The target is the bacterial phosphocarrier protein HPr.

Target sequence: MPSRQVAVAHDHGLHARPAALFVNLAKQFASSIELRKGEKSADGKSILGVMALAVKQHEEIEVIANGPDEQEALERLTELLMSKAD

Starting antibody Fv, with its heavy (H:) and light (L:) chains each numbered sequentially: VH: EVQLVQSGAEVKKPGASVKVSCKASGYTSTFDIYHWVRQAPGQGLEWIGGIYPFLGVTFYRRKFQGRVTMTADTSTSTVYMELSSLRSEDTAVYYCARSKGFRVSDDLYWGQGTLVTVSS VL: DVQVTQSPSSLSASVGDRVTITCRSSQSVLSSNGKNYLSWYLHKPGKAPQLLIYEASNRASGVPDRFSGSGSGTDFTLTISSLQPEDFATYYCQQYYGFLWTFGQGTKVEIK

Predicted starting complex, target first:
Amino acid sequence: MPSRQVAVAHDHGLHARPAALFVNLAKQFASSIELRKGEKSADGKSILGVMALAVKQHEEIEVIANGPDEQEALERLTELLMSKAD
Amino acid sequence: EVQLVQSGAEVKKPGASVKVSCKASGYTSTFDIYHWVRQAPGQGLEWIGGIYPFLGVTFYRRKFQGRVTMTADTSTSTVYMELSSLRSEDTAVYYCARSKGFRVSDDLYWGQGTLVTVSS
Amino acid sequence: DVQVTQSPSSLSASVGDRVTITCRSSQSVLSSNGKNYLSWYLHKPGKAPQLLIYEASNRASGVPDRFSGSGSGTDFTLTISSLQPEDFATYYCQQYYGFLWTFGQGTKVEIK
């Protein structure tokens, strides 16, 4: 399953607003999306799951995609995490 | 092939507002992000801000915060930039550009530019 | 805000000359994915900017191979190996790390 490590650039990490943006974008892909921070993981299409990871600015996380559009999903989702859009 | 067609030249008085449109034709996607860049006479390129229509997110250069509003009409594949409280220094050619996602790559397209003249 | 500074502001050159332009960013543009988020553009009056180089070293489609980009982190170079008549223009570097764009002030390349 392809994955990418990315440092989160959002000023306050993956708090409610950027978490919602991430989930909204993730839901556009047919692929399953998983986020990992160390030993913790979350469904990338679940806002509660994403927020529970408590990802802070500049923390690295792994984005994992599996499905027919997995490469596009990894590219779009990691770009969003590297942006300051919130 | 993607084309970005901008609205025509505008002449405005100081203190007025201007709204420039940028219509995309050809293939469009939910990942399209639009940017606005201007060049004043004798000056370099200056980024103003951008909009990610699918996510409903705008991001502005701090210098323009409070004076610029970017909007999108996804049904017509058109984005808008409105600049208010115009000054003579806002005289410039305004370009829109479209990227696929946040990165710059071969999928970057430019509009033809719109001259906005602010004079008394 | 990230500041981007080009050097020189202008230069005079002849057809066939090797030209180098440097670009410095006030903050690193190297992403955790190993990509440098820096582009180079050619700009002529009355035309939209033309992308030459993206991700510091990737030549855009249709751009002649006399154009090359190099560097990493904060320091970058655009090289034109043999200047042609159509290359007299203003060149801009542009950072897009964090996806808020910053252009350098430009470098005007003039015929000698």

Nothing here is measured in a laboratory: structures and outcomes alike are computed predictions.

## Step 1: H:F102Y

The H:F102Y variant is predicted to lose much of its affinity for HPr. In the starting design, which serves as the first template, H:F102 of CDR-H3 rests against target E79 and L80, and its backbone forms a hydrogen bond to E79. Tyrosine keeps the ring but adds a hydroxyl, which may be costly to bury without a partner. The variant cannot be placed reliably on HPr, so its contacts are unknown. The edit is dropped.

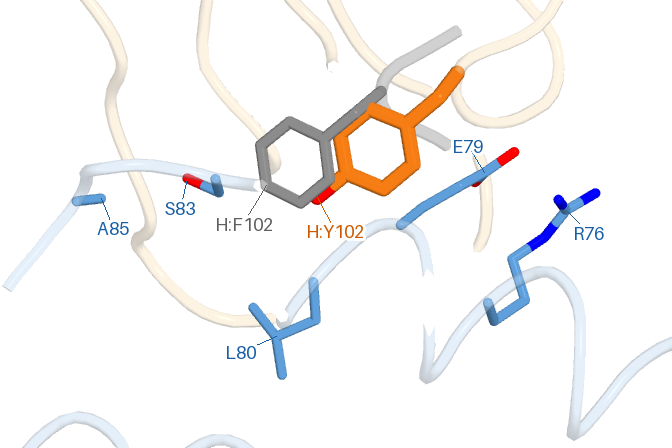
H:F102Y, with the old side chain in gray, the new one in orange, and target R76, E79, L80, S83 and A85 in blue. The close-ups each come from a single predicted structure, whose polar contacts are dashed; some don't hold up in repeat predictions, and the text doesn't count them.

## Step 2: H:F102L

Predicted binding strength for H:F102L is far lower than for the template. No dependable model of the complex emerges. Leucine is hydrophobic and has no hydroxyl, so nonpolar character alone appears insufficient. The surface at target E79 and L80 may need the breadth of a flat ring. H:F102 stays.

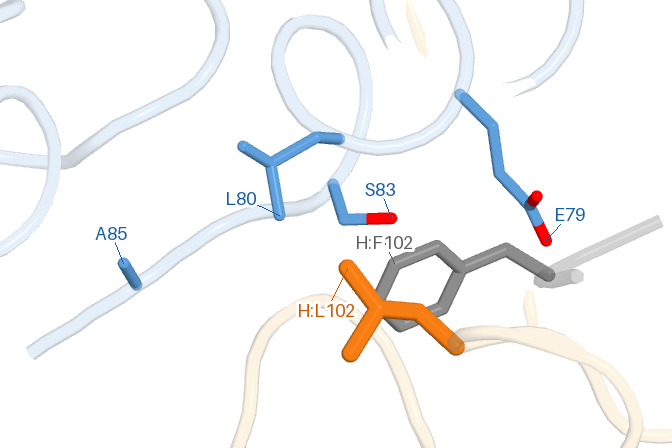
H:F102L beside target E79, L80, S83 and A85.

## Step 3: H:V57Y

With H:V57Y, modelled binding weakens sharply. H:V57, in CDR-H2, lies against target L21 and A85, both nonpolar. The variant's position on HPr is uncertain, but a reasonable inference is that a long aromatic side chain does not fit where the compact valine sits. The template is unchanged.

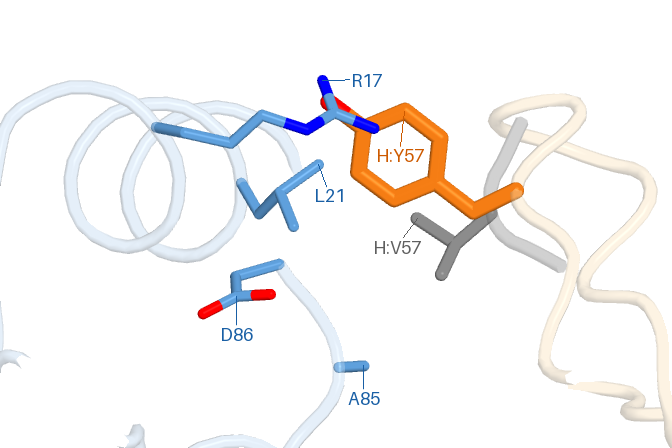
H:V57Y laid onto the template's pose, with target R17, L21, A85 and D86.

## Step 4: H:R103L

The H:R103L variant is computed to bind far more weakly than the template. H:R103, in CDR-H3, forms salt bridges with E75 and E79 on a target helix and also leans on E79, although it lies near the like charge of target R4. Leucine cannot form either bridge, and no clear binding arrangement remains. Attraction to the two glutamates probably outweighs any repulsion from R4. The arginine is kept.

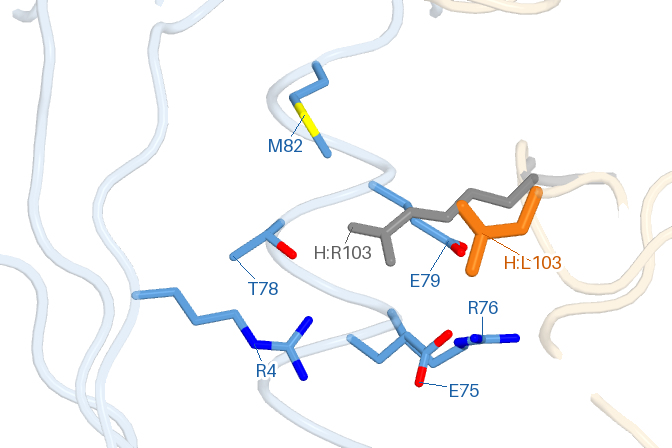
H:R103L overlaid on the template's pose, among target residues including R4, E75 and E79.

## Step 5: H:F102R

Relative to the template, H:F102R makes the antibody a much poorer predicted binder. A positive charge near target E79 might look useful, but phenylalanine meets E79 through packing and a backbone hydrogen bond, and also covers the nonpolar target L80. A flexible, charged side chain is probably a poor substitute for that ring, though the variant's model is too uncertain to show how. The edit is discarded.

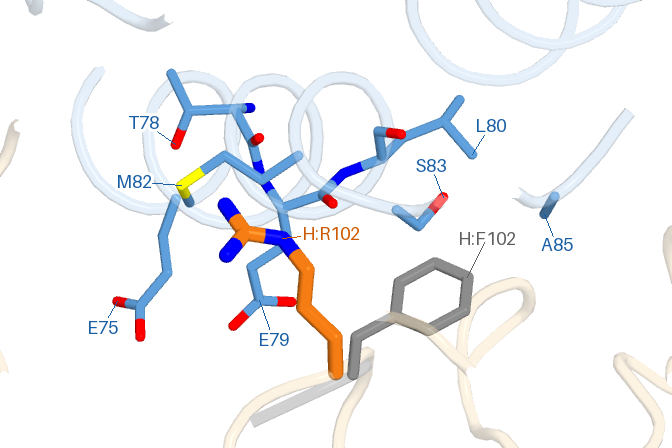
H:F102R laid onto the template's pose, near target E75, E79, L80 and S83.

## Step 6: H:L55F

The H:L55F variant is expected to suffer a large loss of affinity. H:L55, in CDR-H2, nestles against target L21 and L80, making a small cluster of leucines. Phenylalanine is also hydrophobic, but larger and flatter, and it yields no trustworthy complex. The likely difficulty is shape. The template retains H:L55.

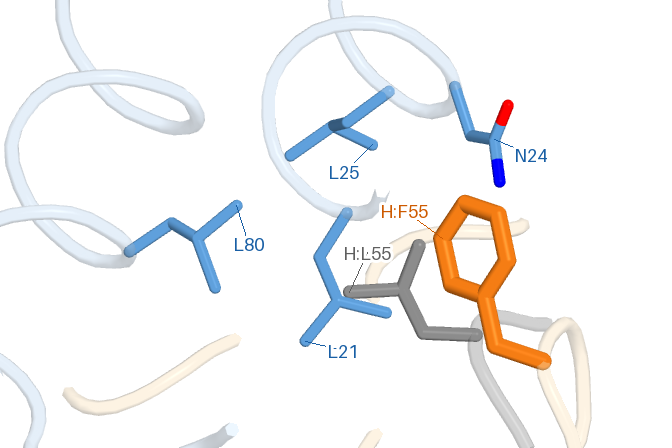
H:L55F overlaid on the template's pose, with target L21, N24, L25 and L80.

## Step 7: L:G98P

Computed binding strength for L:G98P falls far below that of the template. L:G98, in CDR-L3, only grazes target M82, S83 and K84, and the variant has no reliable placement, so contacts explain little. Proline restricts the backbone and may reshape the loop, displacing the neighboring L:F99 from target E79, M82 and S83. Glycine stays.

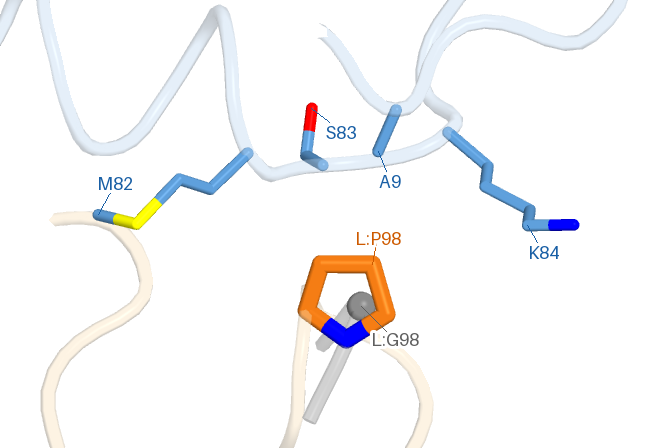
L:G98P laid onto the template's pose, with target A9, M82, S83 and K84.

## Step 8: H:F102N

With H:F102N, predicted binding weakens greatly. The small, polar asparagine offers little to replace the ring's packing on target E79 and L80, and the complex is again poorly defined. Tyrosine, leucine, arginine and asparagine all fare badly here, which suggests that the site needs both the shape and the nonpolar character of phenylalanine. H:F102 is retained.

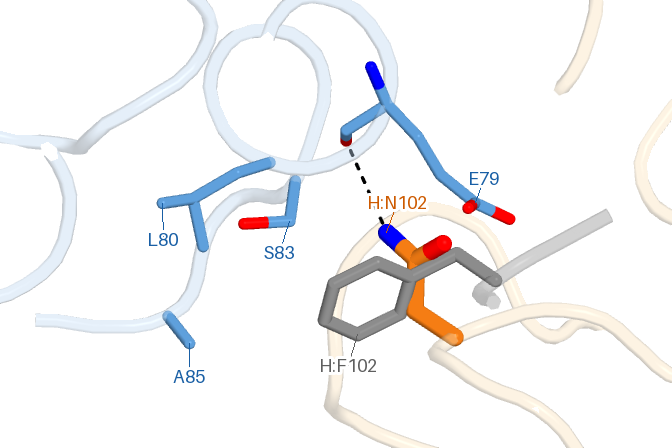
H:F102N beside target E79, L80, S83 and A85.

## Step 9: H:K100V

The H:K100V variant is predicted to bind more strongly than the template. H:K100, in CDR-H3, forms a salt bridge with target E72. Valine gives up that bridge and only brushes target R76, while H:F31 in CDR-H1 gains packing against target Q28.

A salt bridge is not always a net benefit, because it costs the charged groups some of their water and restrains long side chains. Removing a positive charge near target R76 may also help, although the contacts do not settle the cause. The H:K100V design becomes the template.

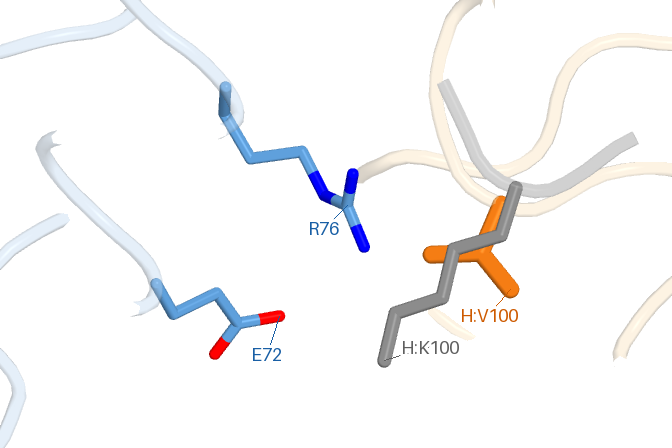
H:K100V with target E72 and R76.

## Step 10: H:G101D

Relative to the new template, H:G101D makes the antibody a far poorer binder in the prediction. H:G101, in CDR-H3, lightly touches target R76 and E79. Aspartate could in principle pair with R76, but it also brings a negative charge toward E79 and adds bulk directly beside H:F102. Repulsion, crowding or lost backbone freedom could each be responsible, and without a reliable complex they cannot be separated. The edit is dropped.

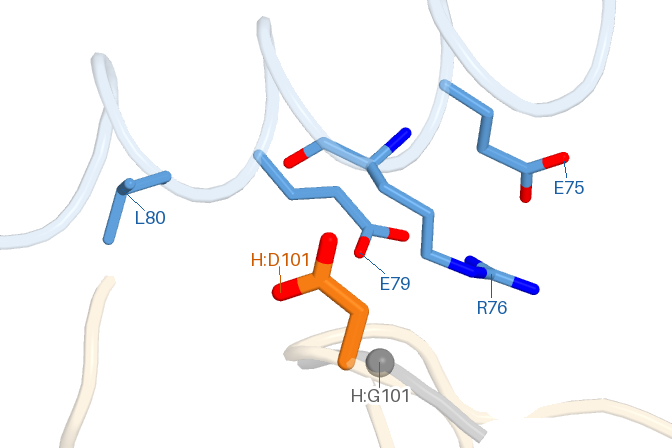
H:G101D overlaid on the template's pose, with target E75, R76, E79 and L80.

## Step 11: H:V57A

The H:V57A variant is predicted to gain affinity for HPr. Alanine keeps valine's contacts with target L21 and A85 and adds one with D86. Its neighbors in CDR-H2 gain too: H:L55 reaches target L25, the backbone of H:G56 hydrogen bonds to target R17, and H:T58 forms a backbone-to-backbone hydrogen bond with target D86. The contact between H:F31 and target Q28 is lost.

The smaller side chain appears to let the loop settle closer to HPr, a reading that also fits the large loss with tyrosine. H:V57A joins H:K100V in the template.

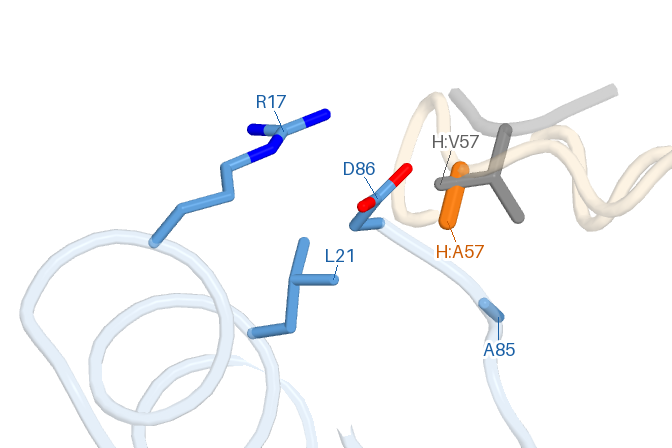
H:V57A with target R17, L21, A85 and D86.

## Step 12: H:T58H

Modelled binding strength for H:T58H is much lower than for the template. H:T58 bonds to target D86 through its backbone, which histidine could in principle do as well, yet the variant finds no well-defined position. The contact alone does not explain this. Threonine's branched side chain may help hold the backbone in a suitable shape. H:T58 stays.

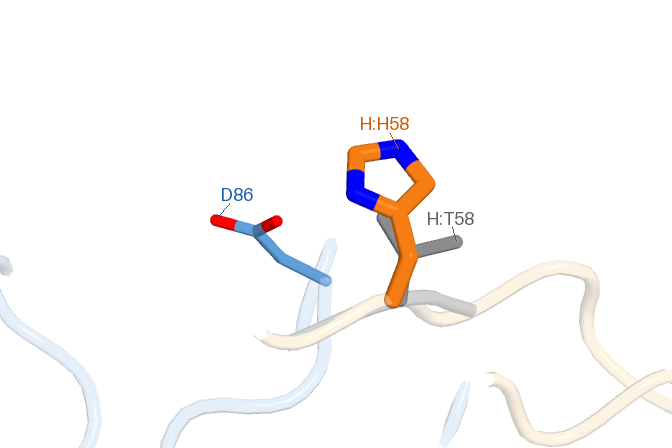
H:T58H laid onto the template's pose, next to target D86.

## Step 13: L:G98P

With L:G98P, now made in the updated template, predicted binding again weakens sharply. The glycine has only marginal contact with target M82 and S83, and the proline variant still gives no dependable complex. The two heavy-chain edits do not rescue it, consistent with a backbone requirement local to CDR-L3. The template is unchanged.

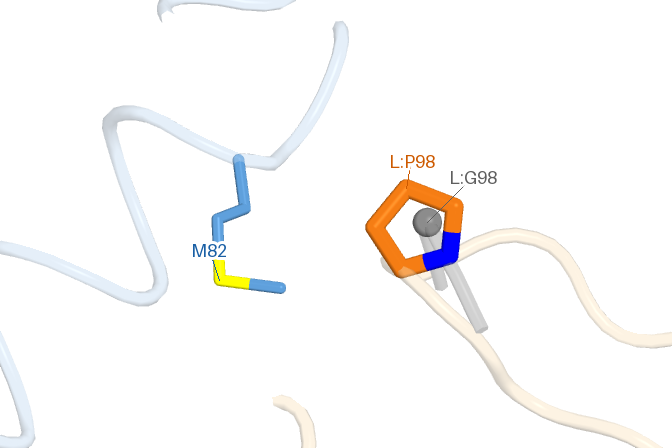
L:G98P overlaid on the template's pose, next to target M82.

## Step 14: H:T30L

The H:T30L variant is computed to bind about as strongly as the template. H:T30, in CDR-H1, just reaches target Q28. Leucine packs against that residue more fully, and L:Y97 gains a contact with target M82. More contact need not mean stronger predicted binding, perhaps because leucine gains little from covering a polar glutamine. The edit is not carried forward.

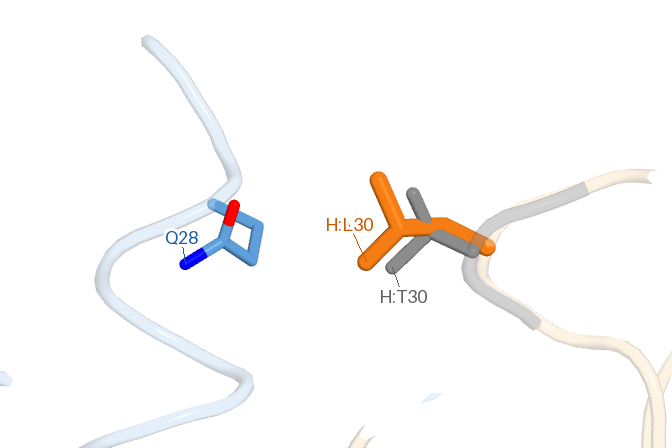
H:T30L beside target Q28.

## Step 15: H:L55Y

Relative to the template, H:L55Y is expected to make the antibody a much poorer binder. H:L55 now sits among three target leucines, L21, L25 and L80. Tyrosine would bring both a rigid ring and a polar hydroxyl into this nonpolar patch. Its contacts cannot be assigned, but the earlier loss with phenylalanine suggests that the ring alone is enough to cause trouble. Leucine is kept.

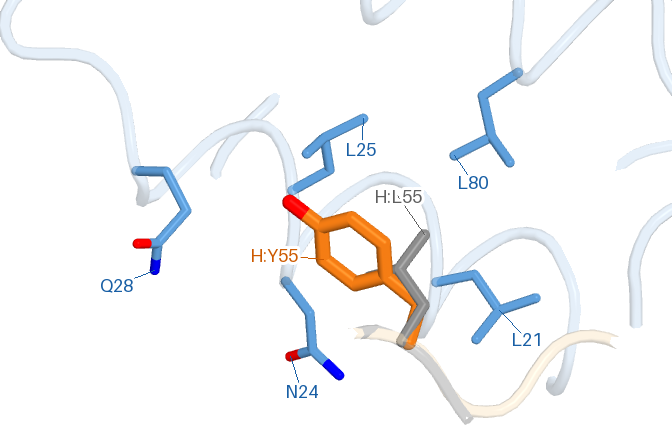
H:L55Y laid onto the template's pose, with target L21, N24, L25, Q28 and L80.

## Step 16: H:L55F

The H:L55F variant is predicted to lose much of its affinity in this template too. Leucine's packing against target L21, L25 and L80 gives way to an uncertain complex, even without a hydroxyl to bury. Together, the results at this position point to a site that suits a branched aliphatic side chain better than an aromatic one. The edit is discarded.

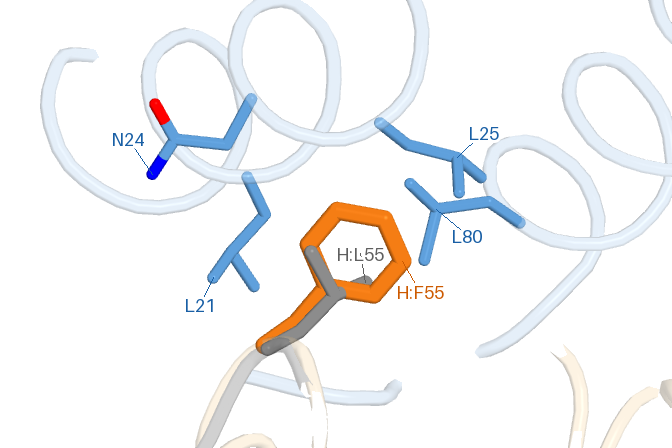
H:L55F overlaid on the template's pose, with target L21, N24, L25 and L80.

## The resulting design

The best design is H:K100V/H:V57A, which has a confidently modelled interface and is predicted to bind far better than the starting antibody.

Final sequence: VH: EVQLVQSGAEVKKPGASVKVSCKASGYTSTFDIYHWVRQAPGQGLEWIGGIYPFLGATFYRRKFQGRVTMTADTSTSTVYMELSSLRSEDTAVYYCARSVGFRVSDDLYWGQGTLVTVSS VL: DVQVTQSPSSLSASVGDRVTITCRSSQSVLSSNGKNYLSWYLHKPGKAPQLLIYEASNRASGVPDRFSGSGSGTDFTLTISSLQPEDFATYYCQQYYGFLWTFGQGTKVEIK

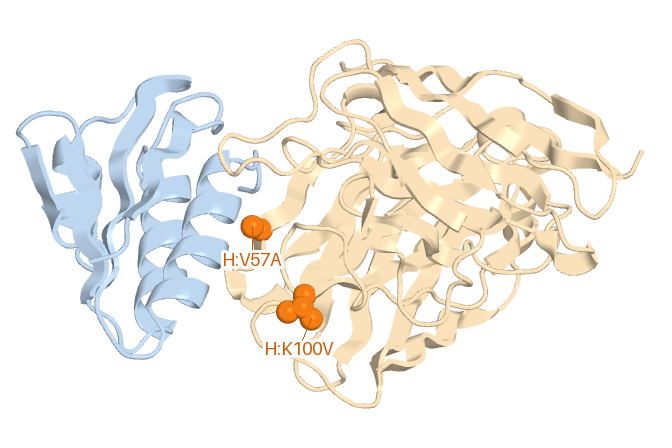
The whole final complex, with HPr in pale blue, the antibody in pale orange, and the side chains from H:K100V/H:V57A as orange spheres.

## What HPr wants from a binder

The predictions favor closely fitted nonpolar side chains on HPr's helices: phenylalanine at H:102 against target E79, L80 and S83, and leucine at H:55 among target L21, L25 and L80. Beside these, arginine at H:103 pairs with target E75 and E79. H:F31, H:F54, H:F59 and L:F99 supply further packing, although no edit tests them.

Two positions favor smaller side chains. Alanine at H:57 appears to let the CDR-H2 backbone hydrogen bond to target R17 and D86. Valine is preferred to lysine at H:100, and in the final model its backbone bonds to target R76.

The predictions argue against aromatic rings at H:55, bulk at H:57, replacing H:F102 or removing the charge at H:103. They also favor keeping H:G101, L:G98 and H:T58, where aspartate, proline and histidine, respectively, are costly even though the original contacts are slight or made through the backbone.